# Designing a minibinder for a Mycobacteriaceae cupin domain

The target is a cupin domain-containing protein from Mycobacteriaceae: MKDTIARTLHLATDDLPWVTTSPGFEMRVLHSRPEEGFTVSQIRAQPGVVHGWHRHSAPVFGYTTAGAWGHDENYEYRPGSYIFETPGVVHRFLNGPEVTEATFISYSDAEFINLETNEVTSRLTQAAMLDVYLCGCDDLGVPRPPVLT

The starting design is an 85-residue minibinder: SLKGLSKEKQENIFFDLRIKLMYAFLAFKKGEDTDEIIATIREILELAKQLDTENAKKLYSVAEKLLSKAENGDFDIRYKKYRFL

Folding the sequences together gives this model.
Amino acid sequence: MKDTIARTLHLATDDLPWVTTSPGFEMRVLHSRPEEGFTVSQIRAQPGVVHGWHRHSAPVFGYTTAGAWGHDENYEYRPGSYIFETPGVVHRFLNGPEVTEATFISYSDAEFINLETNEVTSRLTQAAMLDVYLCGCDDLGVPRPPVLT
Amino acid sequence: SLKGLSKEKQENIFFDLRIKLMYAFLAFKKGEDTDEIIATIREILELAKQLDTENAKKLYSVAEKLLSKAENGDFDIRYKKYRFL
Repeated sequence: MKDTIARTLHLATDDLPWVTTSPGFEMRVLHSRPEEGFTVSQIRAQPGVVHGWHRHSAPVFGYTTAGAWGHDENYEYRPGSYIFETPGVVHRFLNGPEVTEATFISYSDAEFINLETNEVTSRLTQAAMLDVYLCGCDDLGVPRPPVLT
Repeated sequence: SLKGLSKEKQENIFFDLRIKLMYAFLAFKKGEDTDEIIATIREILELAKQLDTENAKKLYSVAEKLLSKAENGDFDIRYKKYRFL
């Protein structure tokens, strides 16, 4: 990779590979800058998928482009929904009856919570998200995508 | 014993264990401290066997396979075998 010169960065996303991280839940990383503290990623979830209880210690911004999902069974986040996940809120991902796609800008790790003790038991770091994505691309036998870094 | 917990709470523990197993896989693939990786996988196994769900049984089976690879120094592993189904 060449040394970066100050400029607008661009990534066409339509043909970028998706990596399955759990049954029915796919993600891809568009941009990862741990030194500036953020990662931009996208998810694609099959109907009915649930992701575990977690929180973030810093802002998460989300925008939904397909389907319907939510932090509860009302599935309020639909195409055109912008969300701001207030730091510290404990919630989980619940997908509705359609395929959902959304984009997230995350400024922190996800902290997974033991509901019995209210303690953080594990973290999903931005570096781990990128590693998982690239390892998954290798497993698919596709060229590694040009993730912005 | 954790099997007396509600299904929701057991599922919460399962998701946590899956994240930990993912990290063990990544650490192992990178050639990080094998002793620490083995200790982590053994902890995952101890907790997973206390759960009474099909997801926990699948996680246990996958974790045993990764443990065997780690104990034998077999670094030829693929993410899709260990991303827990």

The site includes the target's Thr20–Pro23 stretch, a loop bearing Trp53, strands and loops from Phe112 to Thr125, and a helical face from Ala128 to Leu140. The binder meets it mainly with its first helix and its C-terminal tail. All structures and binding effects here are computed predictions, not experimental findings.

Each design mutates the running best, initially the starting design, and is compared with it.

## The first helix and its partners

Q: Does predicted binding get better or worse with D16E and L85A?

A: Worse, most likely. The binder's Asp16, in the first helix, hydrogen-bonds to target Thr121 and Ser122, while its terminal Leu85 only grazes target Pro23. Glutamate may be too long for those bonds, but the variant cannot be placed reliably, so the cause is uncertain.

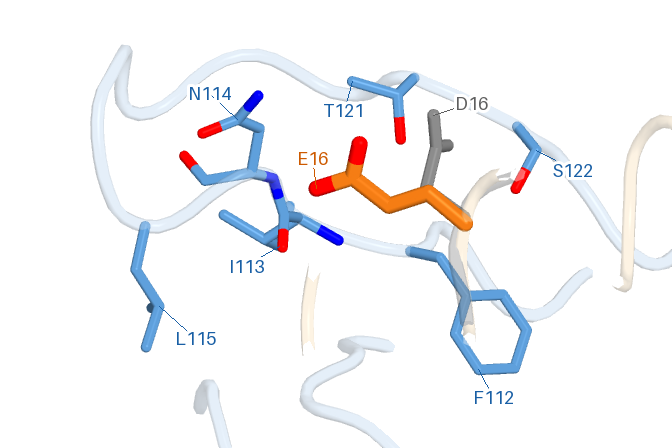
D16E near target Thr121 and Ser122, with the old side chain gray, the new one orange and target residues blue. Here and below, any dashes link polar atoms that lie close in one sampled model; the description keeps to bonds found in a majority of the models.

Q: Is a design with I19A, Y79F and R83E worth synthesizing, judging by its predicted affinity?

A: No, it is expected to bind far worse. The binder's Ile19 rests against target Phe112 and Ser122; in the tail, Tyr79 lies on target Val132 and Cys135, and Arg83 on target Thr20. The mutations remove hydrophobic bulk, drop a hydroxyl and reverse a charge. No dependable pose emerges, and their effects cannot be separated.

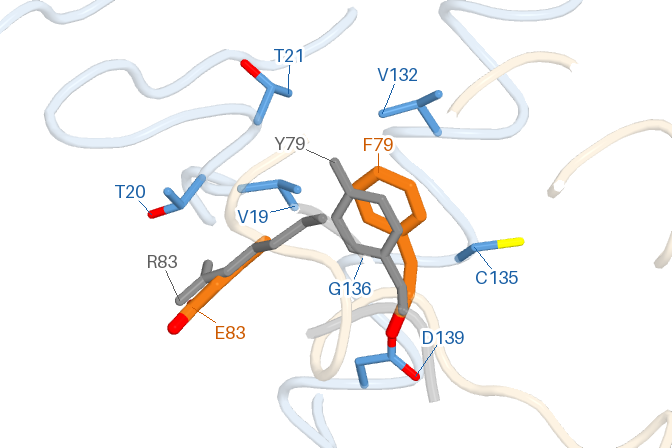
Y79F and R83E with target Thr20, Val132, Cys135 and Asp139.

Q: Should R18V and Y23K go into affinity maturation?

A: No; they are predicted to undermine binding severely. The binder's Arg18 hydrogen-bonds to target Ser22. Its Tyr23 bonds to the backbone of target Arg123 and Thr125 and leans on Leu124 and Ala128. Valine cannot make side-chain hydrogen bonds and lysine lacks a ring, so either could explain why no convincing complex forms.

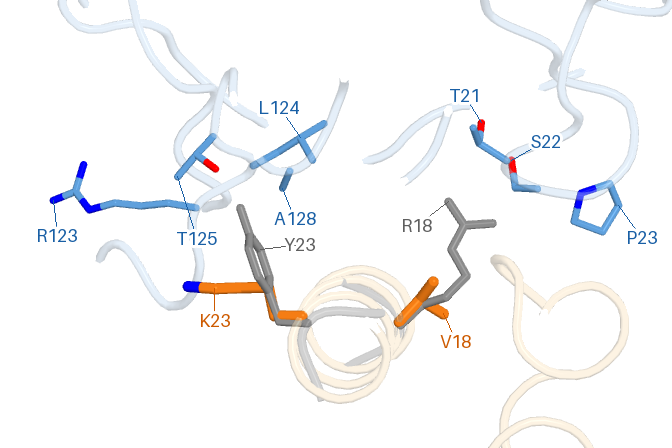
Y23K and R18V, laid onto the earlier pose, near target Ser22, Arg123 and Thr125.

Q: What do L5I and L26F do to binding?

A: Nothing notable; predicted binding holds steady. The binder's Leu5, in the opening loop, merely brushes target Glu116, and isoleucine makes no lasting contact. Phe26 keeps leucine's contacts with target Asp131 and Val132 but trades Ala128 for Cys135, suggesting room for a ring on this helical face. The running best stays.

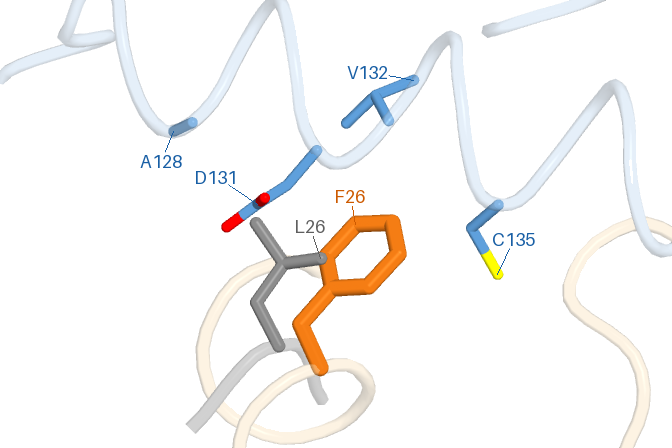
L26F against target Ala128, Asp131, Val132 and Cys135.

Q: Does predicted affinity rise or fall with N12F and K20L?

A: It most likely falls. In the binder's first helix, Asn12 hydrogen-bonds to the backbone of target Ile113 and Leu115, and Lys20 to that of target Thr121. The variant's position is uncertain, but neither hydrophobic replacement can supply such bonds, a plausible reason for the decline.

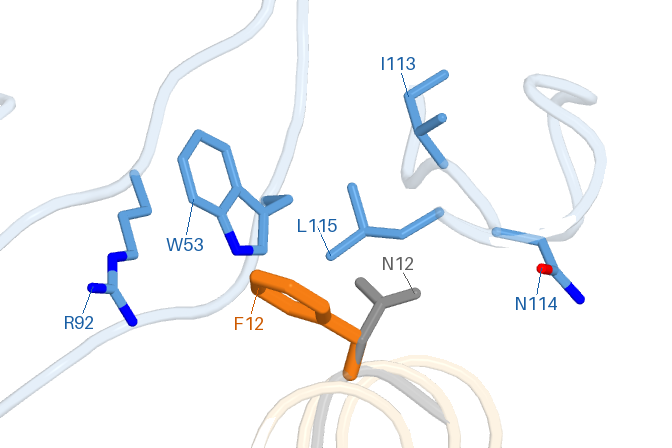
N12F, laid onto the earlier pose, near target Trp53, Ile113 and Leu115.

## The tail and the middle of the first helix

Q: Is R83S worth making, going by its computed affinity?

A: Yes, it is predicted to bind better. The tail's Arg83 lies against target Thr20, which serine only skims. Meanwhile, binder Tyr79 gains a hydrogen bond to the Thr20 backbone, Leu85 settles on target Pro23, and Arg18 switches its bond from target Ser22 to the Thr21 backbone. The smaller residue may let the tail seat better. This becomes the running best.

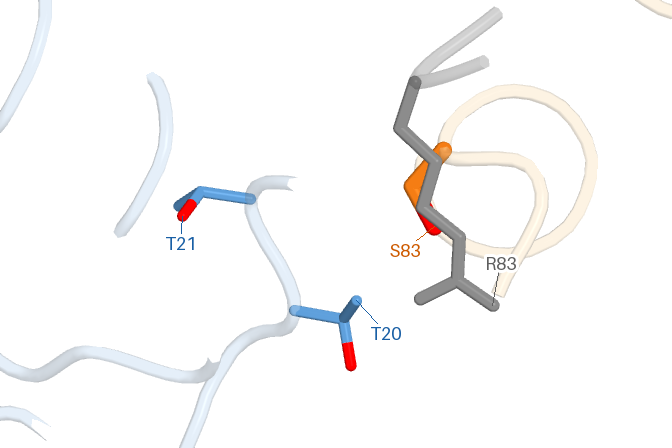
R83S beside target Thr20 and Thr21.

Q: Do K9Q and L26P belong in affinity maturation?

A: No; they seem to undermine predicted binding badly. The binder's Lys9 forms a salt bridge with target Glu116, and its Leu26 sits on the target's helical face. Glutamine removes the charge, while proline tends to disrupt a helix. Either could contribute, and no reliable pose results.

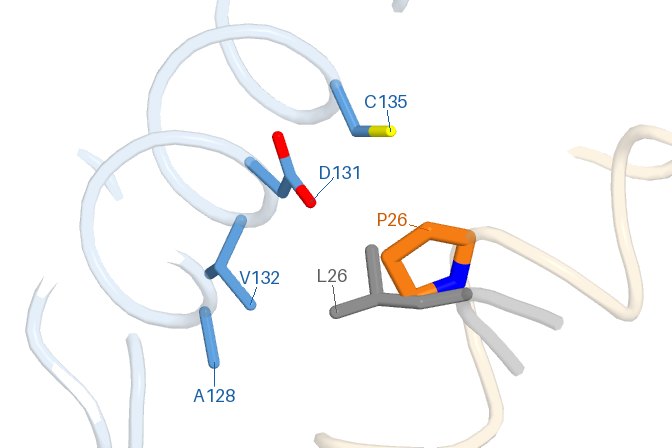
L26P, laid onto the earlier pose, facing target Ala128, Asp131 and Val132.

Q: How do R18H and F84E affect binding?

A: They are predicted to weaken it. The binder's His18 keeps the bond to the target's Thr21 backbone and adds contact with Ser22. In the tail, Glu84 loses phenylalanine's faint touch on target Pro23, and Tyr79 lets go of target Thr20 and Cys135. A loosened tail may be the cost, though neither mutation is isolated.

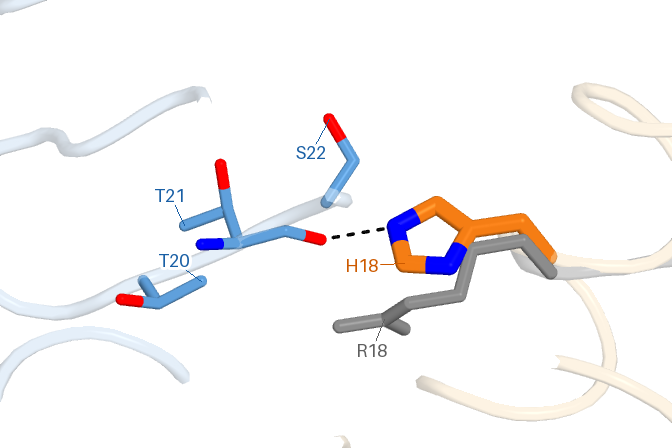
R18H beside target Thr20, Thr21 and Ser22.

Q: Is modelled binding better or worse with S83T and L85I?

A: Worse, most likely. The tail's Ser83 skims target Thr20 and its Leu85 rests on target Pro23, but neither replacement holds a contact. Binder Tyr79 also leaves target Cys135, although Asn12 gains backbone hydrogen bonds. Both new side chains branch close to the backbone, which may hinder the tail's fit.

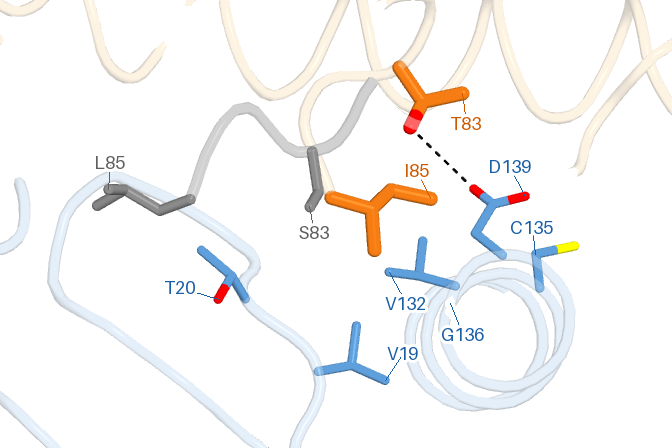
L85I and S83T, with the old binder laid onto the new pose, near target Thr20, Val132 and Asp139.

Q: Is the R18N and M22I design worth synthesizing?

A: Yes, it is expected to bind more tightly. The binder's Asn18 preserves the bond to the target's Thr21 backbone and nestles against Ser22. Ile22 keeps target Val132 but gives up Leu124. Binder Lys29 reaches target Cys135, and Asn55 and Lys58 in the third helix reach target Pro23, while some other contacts lapse. Shorter side chains that keep the Thr21 bond and the Val132 contact may allow a snugger fit. Both mutations enter the running best.

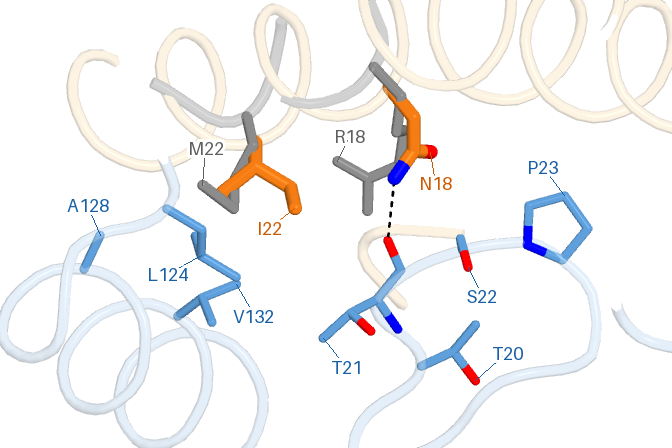
R18N and M22I with target Thr21, Ser22, Leu124 and Val132.

Q: Should N18Y and K80R be taken into affinity maturation?

A: No; predicted binding falls sharply. The binder's Tyr18 retains the bond to target Thr21 and lies against Thr21 and Ser22. The tail's Arg80 engages target Asp139, which lysine only grazes. However, binder Lys29 loses its salt bridge to Asp139, and Lys58 leaves target Pro23. These mixed changes do not explain so large a drop.

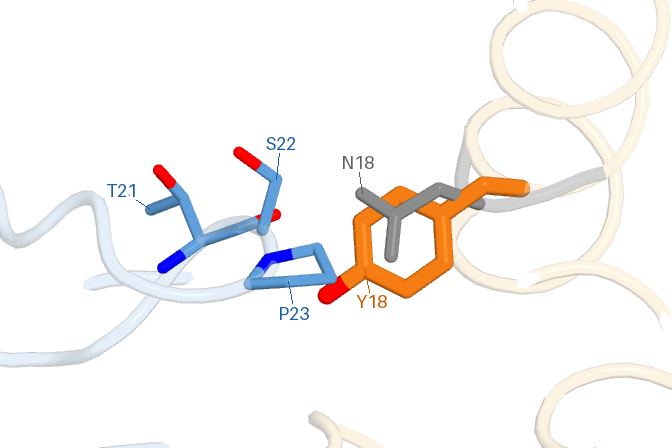
N18Y beside target Thr21, Ser22 and Pro23.

## The target's helical face

Q: What do Y23E and L26F do to binding?

A: They are predicted to weaken it greatly. The binder's Tyr23 bonds to the backbone of target Arg123 and Thr125, and Leu26 covers the neighboring helix. The variant has no trustworthy pose. Since L26F is tolerated in an earlier design, suspicion falls on Glu23, which lacks tyrosine's ring and hydrogen-donating hydroxyl.

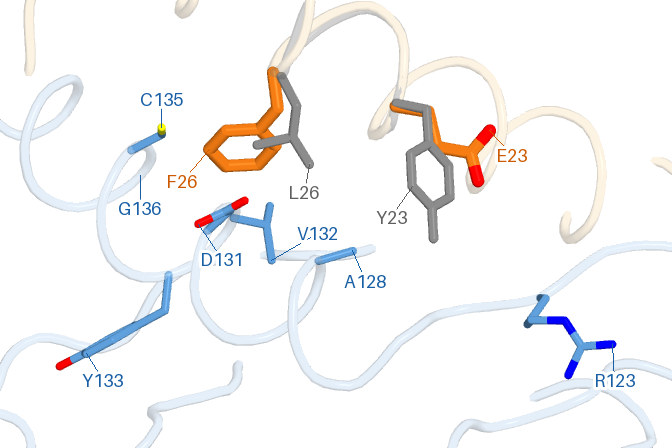
L26F and Y23E, laid onto the earlier pose, near target Arg123, Ala128, Asp131 and Val132.

Q: Does predicted binding get worse or better with F25Y and Y79W?

A: Better, most likely. In the binder's first helix, Phe25 lies against target Val132, Cys135 and Asp139. Tyrosine's hydroxyl adds hydrogen bonds to the Cys135 backbone and to Asp139. The tail's Trp79 also rests on Asp139, which Tyr79 by now only brushes. Either change could drive the gain, and both join the running best.

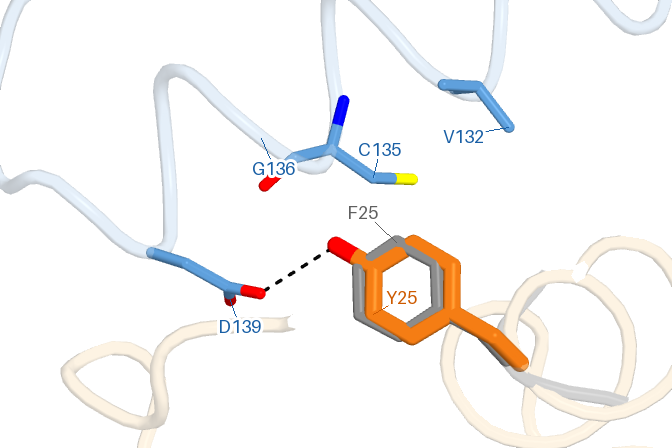
F25Y beside target Val132, Cys135 and Asp139.

Q: Are K80R and F84Y worth synthesizing, judging by their predicted affinity?

A: Probably not; predicted binding looks unchanged. In the tail, Arg80 turns a faint contact with target Asp139 into a salt bridge and bonds to the target's Thr20 backbone. Tyr84 adds target Thr21 to phenylalanine's contacts with Thr20, Ser22 and Pro23. Why these additions bring no gain is unclear, and the running best stays. Tolerance of Arg80 here hints that Tyr18 lies behind the earlier drop.

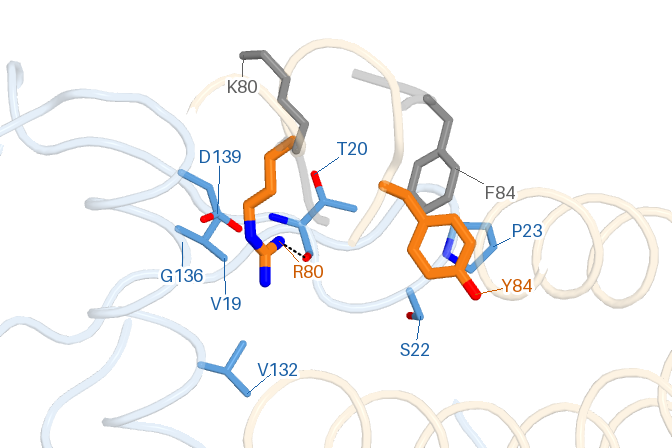
K80R and F84Y with target Thr20, Ser22, Pro23 and Asp139.

## The target's strands and flanking loops

Q: Should D16S, I19V and L85N go into affinity maturation?

A: Yes; they seem to boost predicted binding. The binder's Ser16 keeps aspartate's bonds to target Thr121 and Ser122, while Val19 retains target Phe112 and Ser122 and adds Leu124. Asn85 gives up a slight touch on target Thr20. Binder Glu8 and Asn12 now lean on target Trp53, so slightly smaller side chains may let the helix settle closer. All three mutations enter the running best.

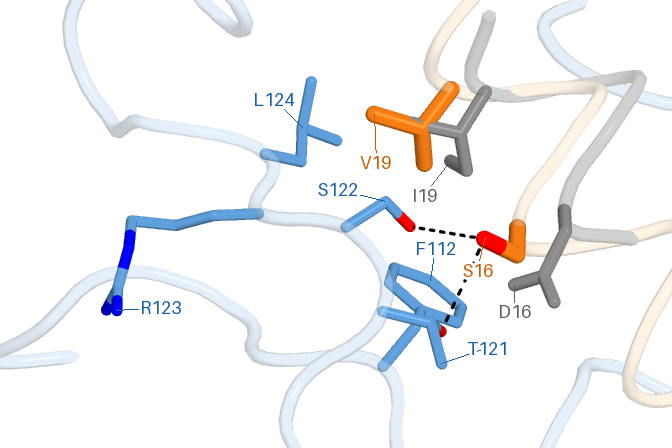
I19V and D16S with target Phe112, Thr121, Ser122 and Leu124.

Q: What effect do K9E and Y82F have on binding?

A: They are predicted to weaken it. The binder's Glu9 replaces the salt bridge to target Glu116 with like charges close together. The tail's Tyr82 lies along target Thr21, Ser22 and Pro23, whereas phenylalanine just grazes Thr20. Binder Asn12 and Ser16 also lose bonds to target Ile113 and Ser122, respectively. Repulsion and a looser tail may both contribute.

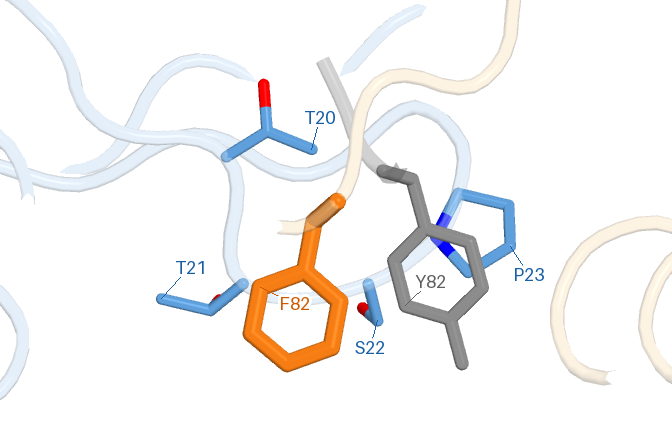
Y82F beside target Thr20, Thr21, Ser22 and Pro23.

## The whole interface

The best design overall carries D16S, R18N, I19V, M22I, F25Y, Y79W, R83S and L85N. It is predicted to bind far better than the starting design, with a confidently modelled interface.

Its sequence is: SLKGLSKEKQENIFFSLNVKLIYAYLAFKKGEDTDEIIATIREILELAKQLDTENAKKLYSVAEKLLSKAENGDFDIRWKKYSFN

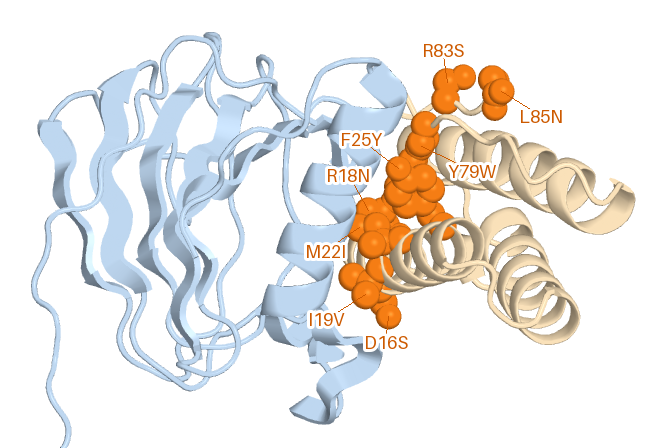
The final complex, with the target pale blue, the binder pale orange and side chains that differ from the start as orange spheres.

## What this target wants

The predictions favor a first helix with compact polar residues at binder positions 12, 16 and 18, bonding to target Ile113, Thr121, Ser122 and Thr21. They favor modest hydrophobic residues at 19, 22 and 26 against target Phe112, Leu124 and Val132. Tyrosines at 23 and 25 combine rings with hydrogen bonds, to the target's Arg123 and Thr125 backbone and to Cys135 and Asp139, respectively. Lysines at 9, 29 and 30 complement target Glu116, Asp139 and Asp131.

In the binder's tail, the predictions favor tryptophan at 79 beside target Asp139, tyrosine at 82 along the target's Thr21–Pro23 stretch, and a small serine at 83, the only mutation tested alone.

The remaining lessons come from combined mutations and are less certain. The predictions argue against a negative charge at binder position 9, phenylalanine at 12, glutamate at 16, tyrosine at 18, alanine at 19, a charged replacement for Tyr23 and proline at 26.